Designing an antibody Fv against a DUF4351 domain-containing protein from Sorangium cellulosum

Target sequence: MAEIHEWFEQFKQSIRKEALQEGFKEGLEKGLKEGQIRPLARQFEKKLGRPLSEAEQFVLVERFDRLGLNRLDDVRLELSADALAAWLAEPAAH

Starting Fv, with each chain numbered sequentially: VH: EVQLVESGPGLVKPSETLSLTCTVSRFFNIRFFLTWIRQPPGKGLEWIGGIVYKGFPLYSSWAKSRVTISVDTSKNQFSLKLSSVTAADTAVYYCARAFVLILRPSIIIYLWGQGTLVTVSS VL: DIQMTQSPSSLSASVGDRVTITCQSIKSDGSDYVGWYQQKPGKAPKLLIYETSNLHSGVPSRFSGSGSGTDFTLTISSLQPEDFATYYCAGIDYSTNSYTFGQGTKVEIK

Predicted starting complex, target first:
């Protein structure tokens, strides 16, 4: 059965389509919380000098849900690139 | 802090439709998969299906013929309808939020509602 | 129908014991990954481990996960009283087009 496989492909295409549209409409279409997390993810990537892995994207989203924007901004501003990578990898981080 | 709360009738008659709503306290990411899981009393977890924010549903094979999952983005809600219920559908129903990994396909169910018991009885 | 099979179905152990729970899928294409979930009586499950070996935020370091192919393991290095629970593995099953949970392993404190 290929339904879950096809679902993943459709979902992947949906993400690509949304990313293309976002170059023109970023922040307007998703509501406040979604608009906050994408700029935050880009700021994390800038600090790290590389893209976030999918696992790191999950961690960022989970911590945004639990800790909020202000805490994630503080962590990004206060930590070095290496310390930020370690913070993302540390399950006990807060 | 994000929370999920299930709501709906706790008692449903045989042959009728079980209908549940999950309210999410804070807003969504497009990578989120909103999913329903059930647990019959004294038994294990059974995945029903889910939906991404943009309305791409996915159902377990047993659920396809009887289940509809939908999302109402204006109300921060998603719903479960299970038709033609029998006593075998008595269970605690959980709504949950998952993150979808695409490159190494995976569904990570990281945030669960408290669950609501639905009893199917005449 | 393909299931994830957990072993054992139940176990009793003392505080401080090392506990190992296994999860076996019938089929593997080499890209299979599992999550581990903990459920205490009357409570919703919670995530412990994602993608086989990654510890979820806030989960104590005595929990660890490993495995590959069809065989996966959850280990509790030193069992604590709060670890009395039922544990479930879960993952994508492409043959049944489903996210599938194992049948569960109940851990009881002696």
């Amino acid at each position: 059965m290929a339904e879950i496989h096809e679902w993943f492909e459709q979902f992947k295409q949906s993400i690509r389509k949304e990313a293309l549209q976002e170059g023109f409409k970023e922040g307007l279409e998703k509501g406040l919380k979604e608009g906050q997390i994408r700029p935050l993810a880009r700021q994390f990537e800038k600090k790290l000098g590389r893209p976030l892995s999918e696992a790191e994207q999950f961690v960022l989203v989970e911590r945004f849900d639990r800790l909020g924007l202000n805490r994630l901004d503080d962590v990004r501003l206060e930590l070095s690139a290496d310390a930020l990578a370690a913070w993302l990898a540390e399950p006990a981080a807060h | 802090e994000v929370q999920l709360v299930e709501s709906g009738p706790g008692l449903v008659k045989p042959s009728e439709t079980l209908s549940l709503t999950c309210t999410v306290s804070r807003f969504f990411n497009i990578r989120f998969f909103l999913t329903w899981i059930r647990q019959p009393p004294g038994k294990g977890l059974e995945w029903i299906g889910g939906i991404v924010y943009k309305g791409f549903p996915l159902y377990s094979s047993w659920a396809k013929s009887r289940v509809t999952i939908s999302v109402d983005t204006s109300k921060n809600q998603f719903s479960l309808k299970l038709s033609s219920v029998t006593a075998a559908d008595t269970a605690v129903y959980y709504c949950a939020r998952a993150f979808v990994l695409i490159l190494r396909p995976s569904i990570i169910i990281y945030l669960w509602g408290q669950g609501t018991l639905v009893t199917v009885s005449s | 129908d393909i299931q994830m099979t957990q072993s054992p179905s139940s176990l009793s152990a003392s505080v401080g014991d090392r506990v190992t729970i296994t999860c076996q899928s019938i089929k593997s294409d080499g890209s299979d990954y599992v999550g581990w979930y903990q459920q205490k009586p009357g409570k919703a499950p919670k995530l412990l481990i994602y993608e086989t070996s990654n510890l979820h935020s806030g989960v104590p370091s005595r929990f660890s996960g490993s495995g590959s192919g069809t065989d996966f393991t959850l280990t509790i290095s030193s069992l604590q009283p709060e670890d009395f629970a039922t544990y479930y593995c879960a993952g994508i099953d492409y043959s049944t087009n489903s996210y599938t949970f194992g049948q569960g392993t109940k851990v009881e404190i002696k």

All structures and binding effects described here come from computation, and none has been measured experimentally.

1. What does P105R do in VH CDR3? Predicted binding is weaker, and the starting design remains the template. VH Pro105 rests against target Phe8, but the arginine variant cannot be placed reliably. Losing proline's nonpolar ring or its restraint on the loop may be the cause.

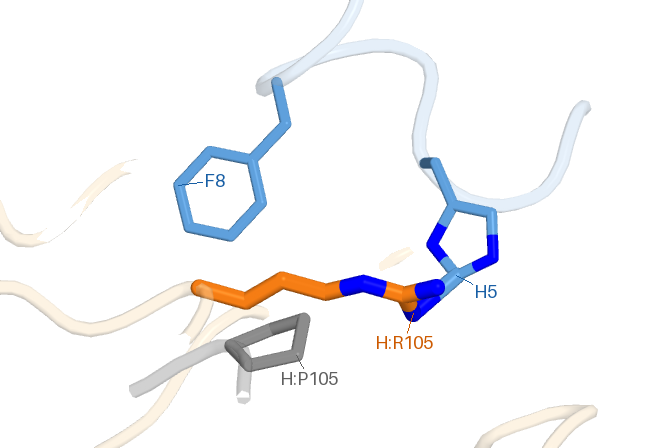
VH P105R near target His5 and Phe8, with the old side chain gray, the new one orange and target residues blue. These views use one predicted model apiece and draw its polar contacts as dashes; some don't hold up in repeat predictions, and the text doesn't count them.

2. How does L101Y fare in the same loop? Predicted affinity falls sharply. VH Leu101 lies against target Glu54, whereas the tyrosine variant yields no dependable binding arrangement. The larger ring may simply lack room.

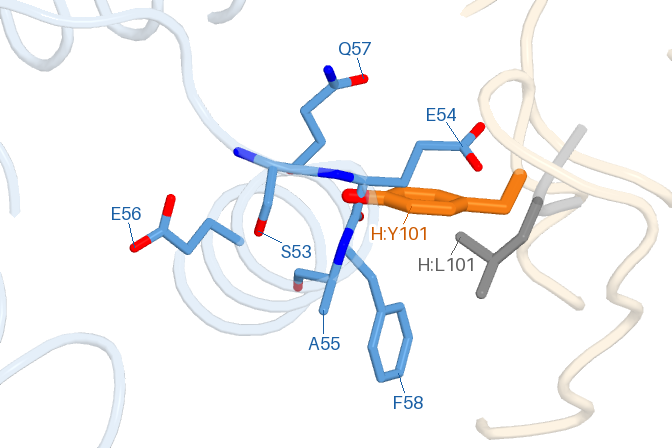
VH L101Y, overlaid on the template's pose, beside target Glu54, Gln57 and Phe58.

3. What follows from N29Y/L103E/I107L, spanning VH CDR1 and CDR3? Predicted binding is much stronger, and this becomes the template. VH Tyr29 keeps asparagine's contact with target Glu34 and extends to Ile37 and Val61, nonpolar partners for its ring. VH Ile30 also gains target Glu34. VH Glu103 retains the backbone hydrogen bond to target Glu54 despite their like charges, and VH residue 107 still only grazes target Phe8. Tyrosine is a plausible contributor, but this round isolates no mutation.

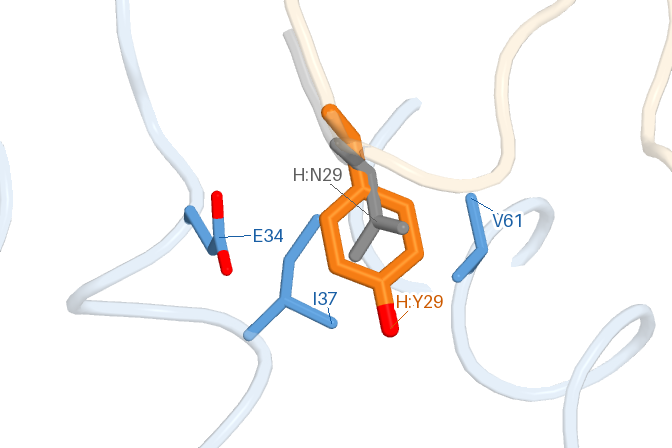
VH N29Y with target Glu34, Ile37 and Val61.

4. What happens with F99L in VH CDR3? Predicted affinity falls. VH Phe99 covers target Gln57, Phe58 and Val61; leucine gives up Gln57, and VH Arg31 loses target Ile15. A broad ring seems to fit this helical surface better.

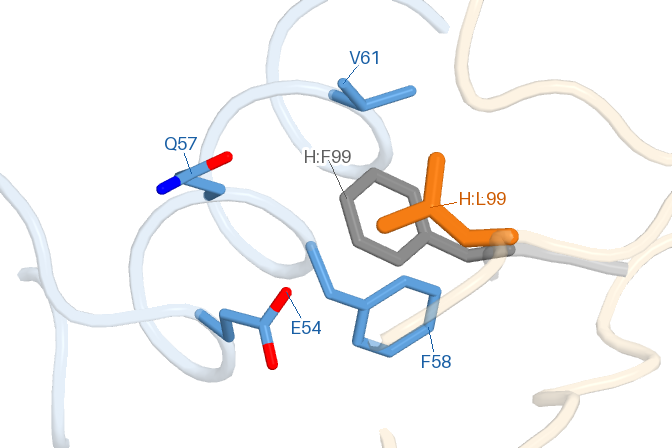
VH F99L with target Gln57, Phe58 and Val61.

5. How does Y29K affect VH CDR1? It makes predicted binding weaker. VH Lys29 only brushes target Glu34 and abandons Ile37 and Val61, while neighboring loop contacts rearrange. The opposite charges form no salt bridge, suggesting that nonpolar packing matters more here.

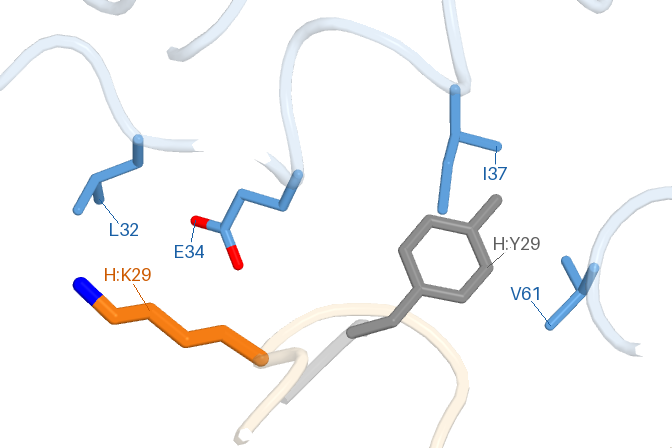
VH Y29K with target Glu34, Ile37 and Val61.

6. What comes of P57G in VH CDR2? Predicted affinity is about the same, so the template stays. VH Pro57 makes a backbone hydrogen bond to target Trp7, which glycine merely skims. Some packing elsewhere also disappears, and the contacts do not explain why this costs so little.

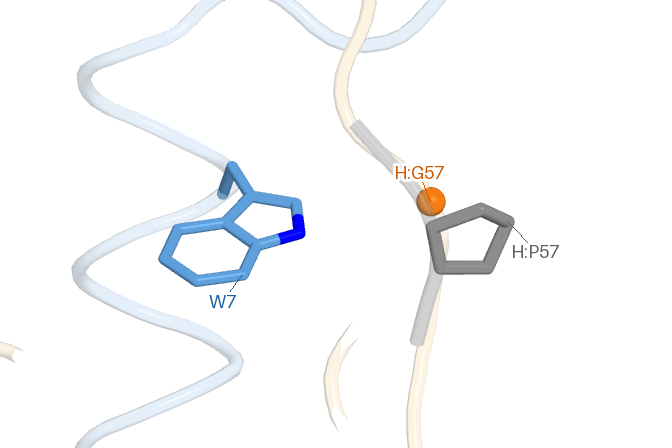
VH P57G beside target Trp7.

7. What if F28M/I30V in VH CDR1 joins Y94N in VL CDR3? Predicted binding hardly changes, and none is kept. VH Met28 loses a backbone hydrogen bond to target Lys33, and VH Val30 retains target Glu34 but releases Ile15 and Glu18. VL Asn94 trades packing against target Ala2, Ile4 and His5 for a hydrogen bond to His5, possibly offsetting some losses.

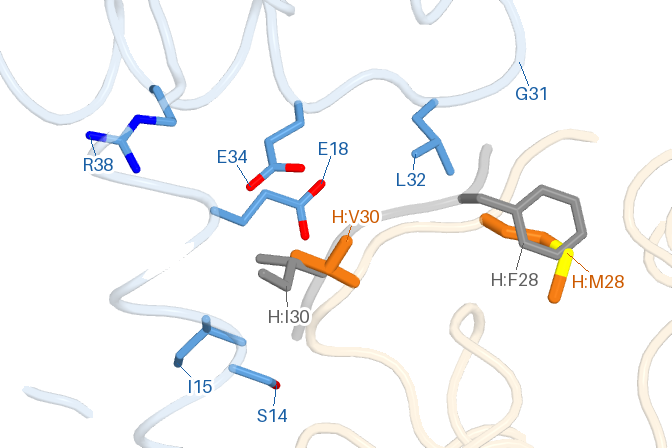
VH F28M/I30V with target Ile15, Glu18, Leu32 and Glu34.

8. How does F33L/F99L/L101V, across VH CDR1 and CDR3, turn out? Predicted binding is much weaker. VH Leu33 still meets target Trp7, and VH Val101 still meets target Glu54, but VH Leu99 loses target Gln57 and Val61, keeping only Phe58. F99L was unfavorable alone and probably contributes; the other effects cannot be separated here.

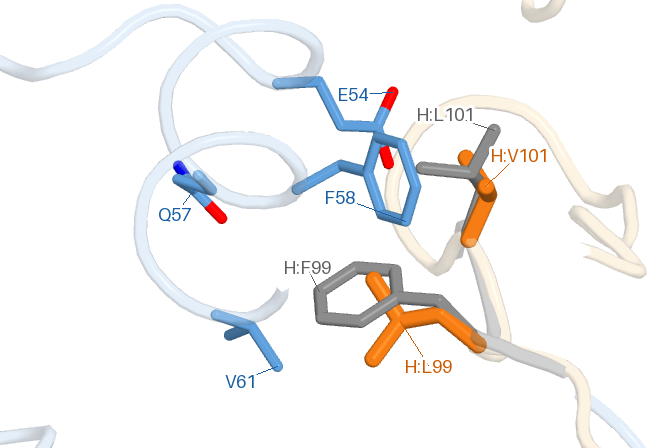
VH F99L/L101V with target Glu54, Gln57, Phe58 and Val61.

9. What is the effect of V100F in VH CDR3? Predicted affinity falls. Both side chains contact target Trp7, Phe8 and Phe11, but with phenylalanine, VH Arg31 loses target Phe11 and other contacts slip. The ring may crowd this aromatic cluster.

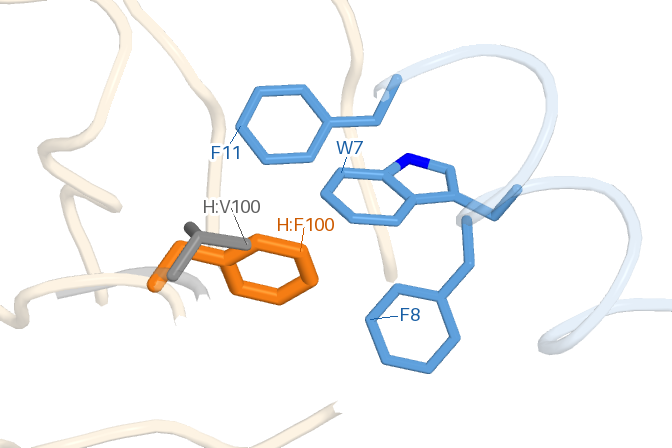
VH V100F with target Trp7, Phe8 and Phe11.

10. And V100I at that same VH position? Predicted affinity holds level, and the template keeps valine. Isoleucine reaches the same aromatic residues, although VL Asn97 loses a hydrogen bond to the backbone of target Glu3. A little extra bulk appears tolerable.

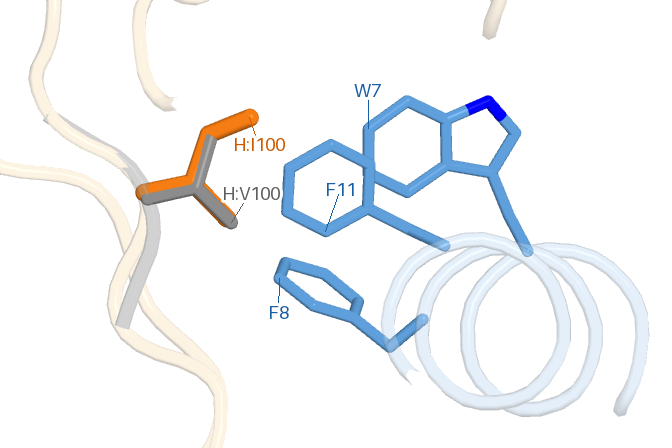
VH V100I with target Trp7, Phe8 and Phe11.

11. What does Y50I do in the VL framework? It leaves predicted binding essentially unchanged and is not adopted. Isoleucine contacts target Phe58 as tyrosine does, so an aromatic ring seems unnecessary. VH Ile30 loses target Glu34 and VH Ile102 loses target Ile15, without evident cost.

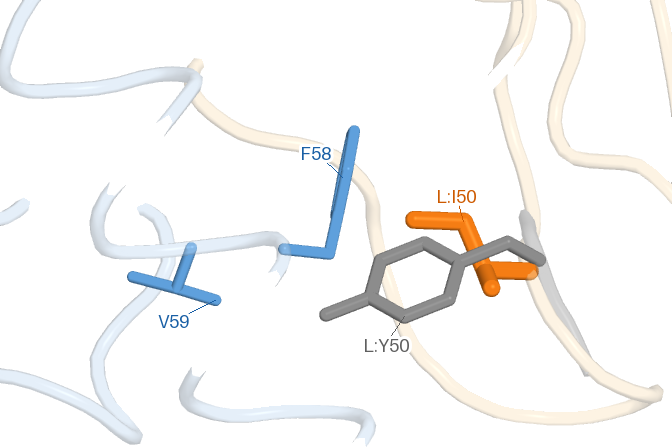
VL Y50I with target Phe58 and Val59.

12. What results from R31K/F99W/E103R in VH CDR1 and CDR3? Predicted affinity falls steeply. VH Lys31 loses arginine's salt bridge to target Glu54, hydrogen bond to Gln57 and packing against Phe11 and Ile15. VH Trp99 keeps its partners, while VH Arg103 removes the like-charge pairing with target Glu54 without forming a salt bridge. The binder also shifts on the target. Lost arginine contacts or tryptophan's bulk could be responsible.

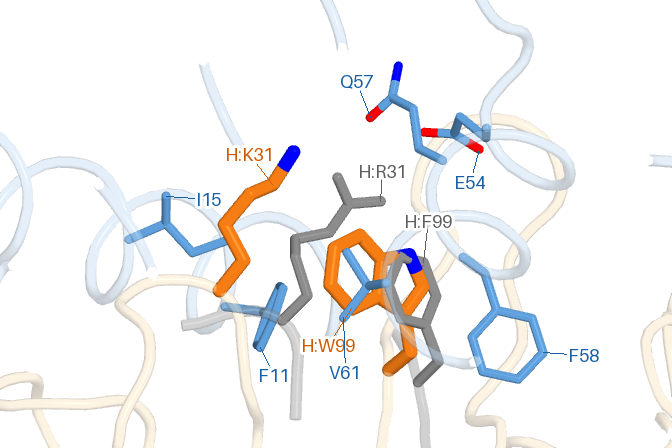
VH R31K/F99W with target Phe11, Ile15, Glu54, Gln57 and Phe58.

13. How about Y29F/F32I in VH CDR1 with Y99F in VL CDR3? Predicted binding is similar, and the template stands. VH Phe29 preserves contact with target Glu34, Ile37 and Val61, suggesting that tyrosine's hydroxyl is dispensable. VH Ile32 draws back from target Val61, and VL Phe99 brushes target Ile4 where tyrosine had no steady partner.

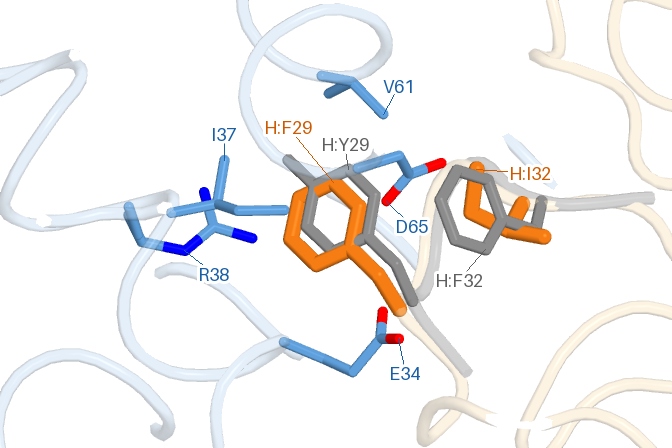
VH Y29F/F32I with target Glu34, Ile37 and Val61.

14. What does F33L in VH CDR1 do alone? Predicted affinity rises, making this the template. Like phenylalanine, VH Leu33 sits against target Trp7. VH Phe27 gains target Val61, while VH Val2 loses target Asp65. The smaller side chain may let the loop settle, and the loss in round 8 probably reflects the other mutations or their combination with this one.

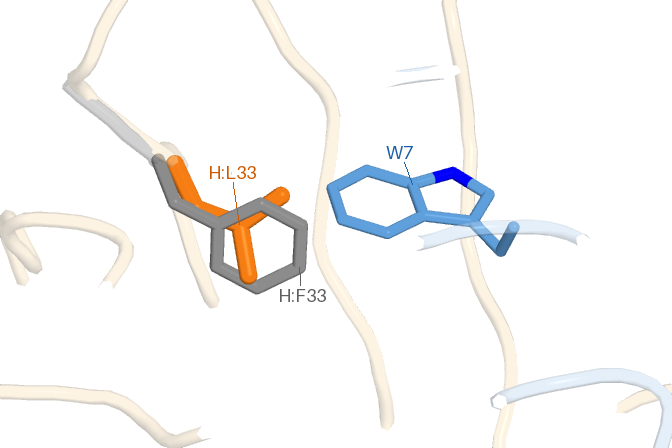
VH F33L beside target Trp7.

15. And L33I at the same VH site? Predicted binding is much weaker. Contact with target Trp7 persists, but VH Phe27 loses target Val61, VH Lys54 loses its salt bridge to target Glu18, and VH Arg26 approaches the likewise positive target Lys33. Isoleucine branches nearer the backbone than leucine or phenylalanine, which may disturb the loop.

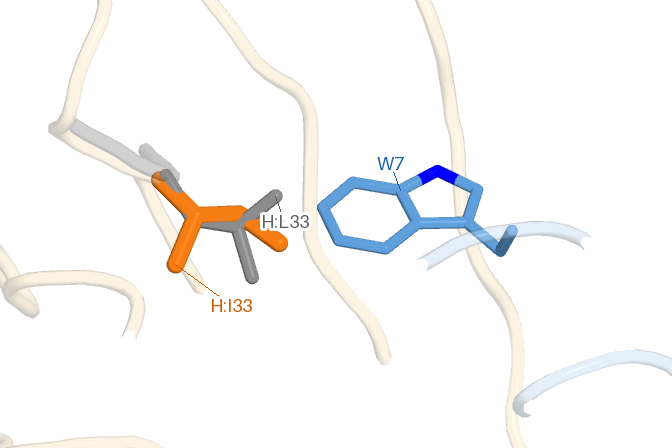
VH L33I beside target Trp7.

16. Where does Y29N/V100I/E103L, in VH CDR1 and CDR3, lead? Predicted affinity falls a long way. VH Asn29 loses target Ile37 and Val61, as does nearby VH Phe27, which also leaves target Asp65. VH Ile100 retains only target Phe11, while VH Leu103 keeps the backbone bond to target Glu54. Since V100I alone was neutral on the previous template, the reversions are likelier causes, with the contacts pointing to VH position 29.

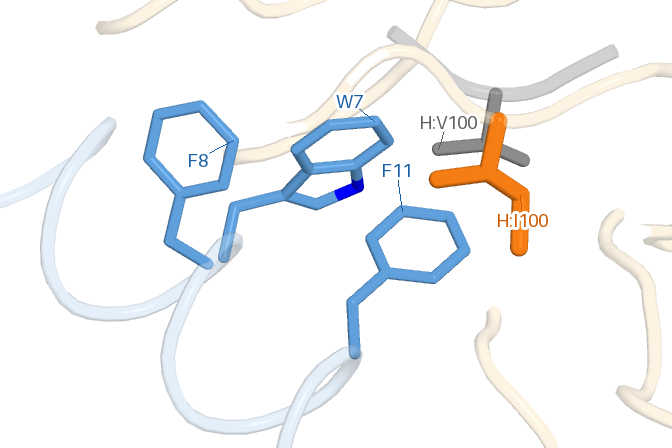
VH V100I amid target Trp7, Phe8 and Phe11.

17. What happens with I30R/L101Y/P105R in those same loops? Predicted binding is far weaker. In the template, VH Ile30 meets target Ile15 and Glu18, VH Leu101 meets target Glu54, and VH Pro105 meets target Phe8. The variant's placement is too uncertain to compare contacts. L101Y and P105R were each unfavorable alone, leaving the effect of I30R unknown.

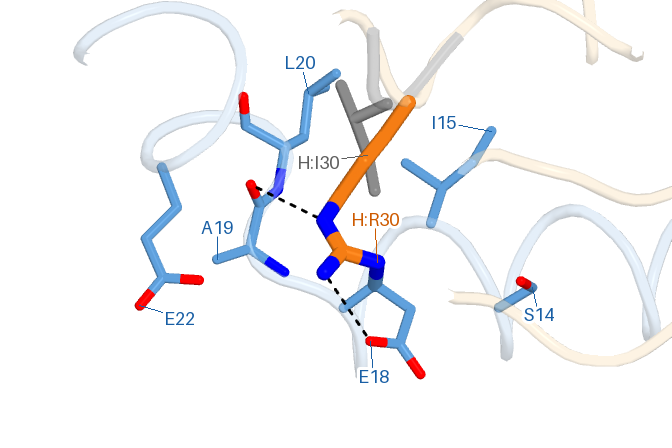
VH I30R with target Ile15, Glu18 and Glu22.

18. How does F27Y/F99Y in VH CDR1 and CDR3 fare with I92V in VL CDR3? Predicted affinity falls, so the template is retained. VH Tyr27 gains a hydrogen bond to target Asp65 but loses Glu34 and Val61. VH Tyr99 keeps its partners, and VL Val92 still meets target Ile4 and Phe8. Burying polar hydroxyls may be costly, though no single mutation can be blamed.

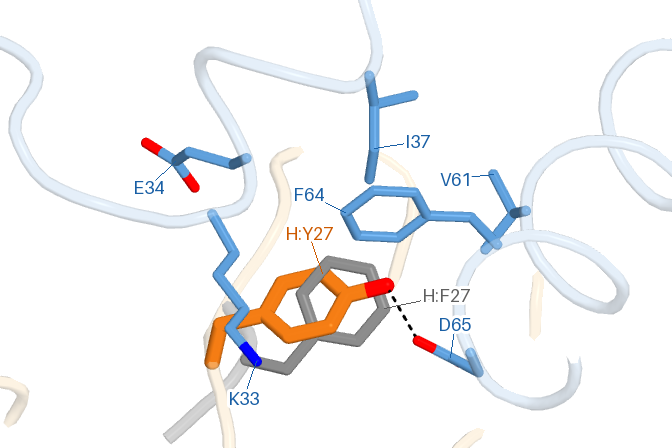
VH F27Y with target Lys33, Ile37, Val61, Phe64 and Asp65.

The best design overall carries VH N29Y/F33L/L103E/I107L, from rounds 3 and 14, and its predicted binding is much stronger than that of the starting Fv.

Final sequence: VH: EVQLVESGPGLVKPSETLSLTCTVSRFFYIRFLLTWIRQPPGKGLEWIGGIVYKGFPLYSSWAKSRVTISVDTSKNQFSLKLSSVTAADTAVYYCARAFVLIERPSLIIYLWGQGTLVTVSS VL: DIQMTQSPSSLSASVGDRVTITCQSIKSDGSDYVGWYQQKPGKAPKLLIYETSNLHSGVPSRFSGSGSGTDFTLTISSLQPEDFATYYCAGIDYSTNSYTFGQGTKVEIK

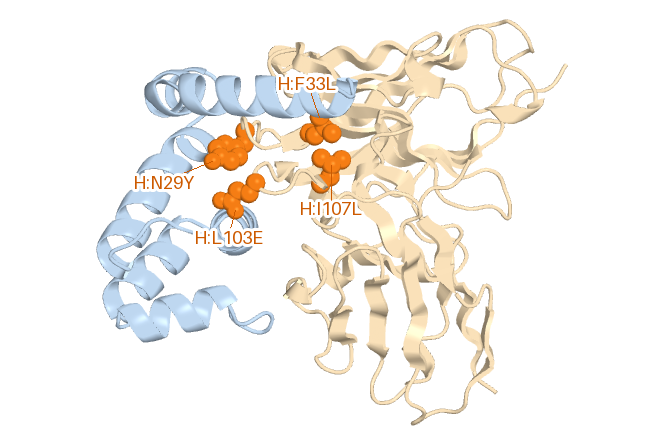
The final complex, with the target pale blue, the binder pale orange and side chains that differ from the start as orange spheres.

What does this target want from a binder? The predictions favor closely fitted nonpolar side chains against its helices. Aromatic rings at VH 27 and 29 cover target Ile37 and Val61, with either tyrosine or phenylalanine apparently serving at 29. Phenylalanine is favored at VH 99, over target Gln57, Phe58 and Val61. The target's Trp7, Phe8 and Phe11 suit smaller partners: leucine at VH 33, valine or isoleucine at VH 100, and proline at VH 105.

Polar contacts surround this packing in the final model. Target Glu54 forms a salt bridge with VH Arg31 and hydrogen bonds with the backbone of VH 102 and 103. VH Lys54, Lys64 and Arg97 pair with target Glu18, Glu3 and Asp65, respectively, although those binder positions were never varied.

The predictions argue against lysine at VH 29, isoleucine at VH 33, leucine at VH 99, aromatic bulk at VH 100 or 101, and arginine at VH 105. They also favor checking the whole interface after each mutation, because a side chain can keep its own partners while its neighbors lose theirs.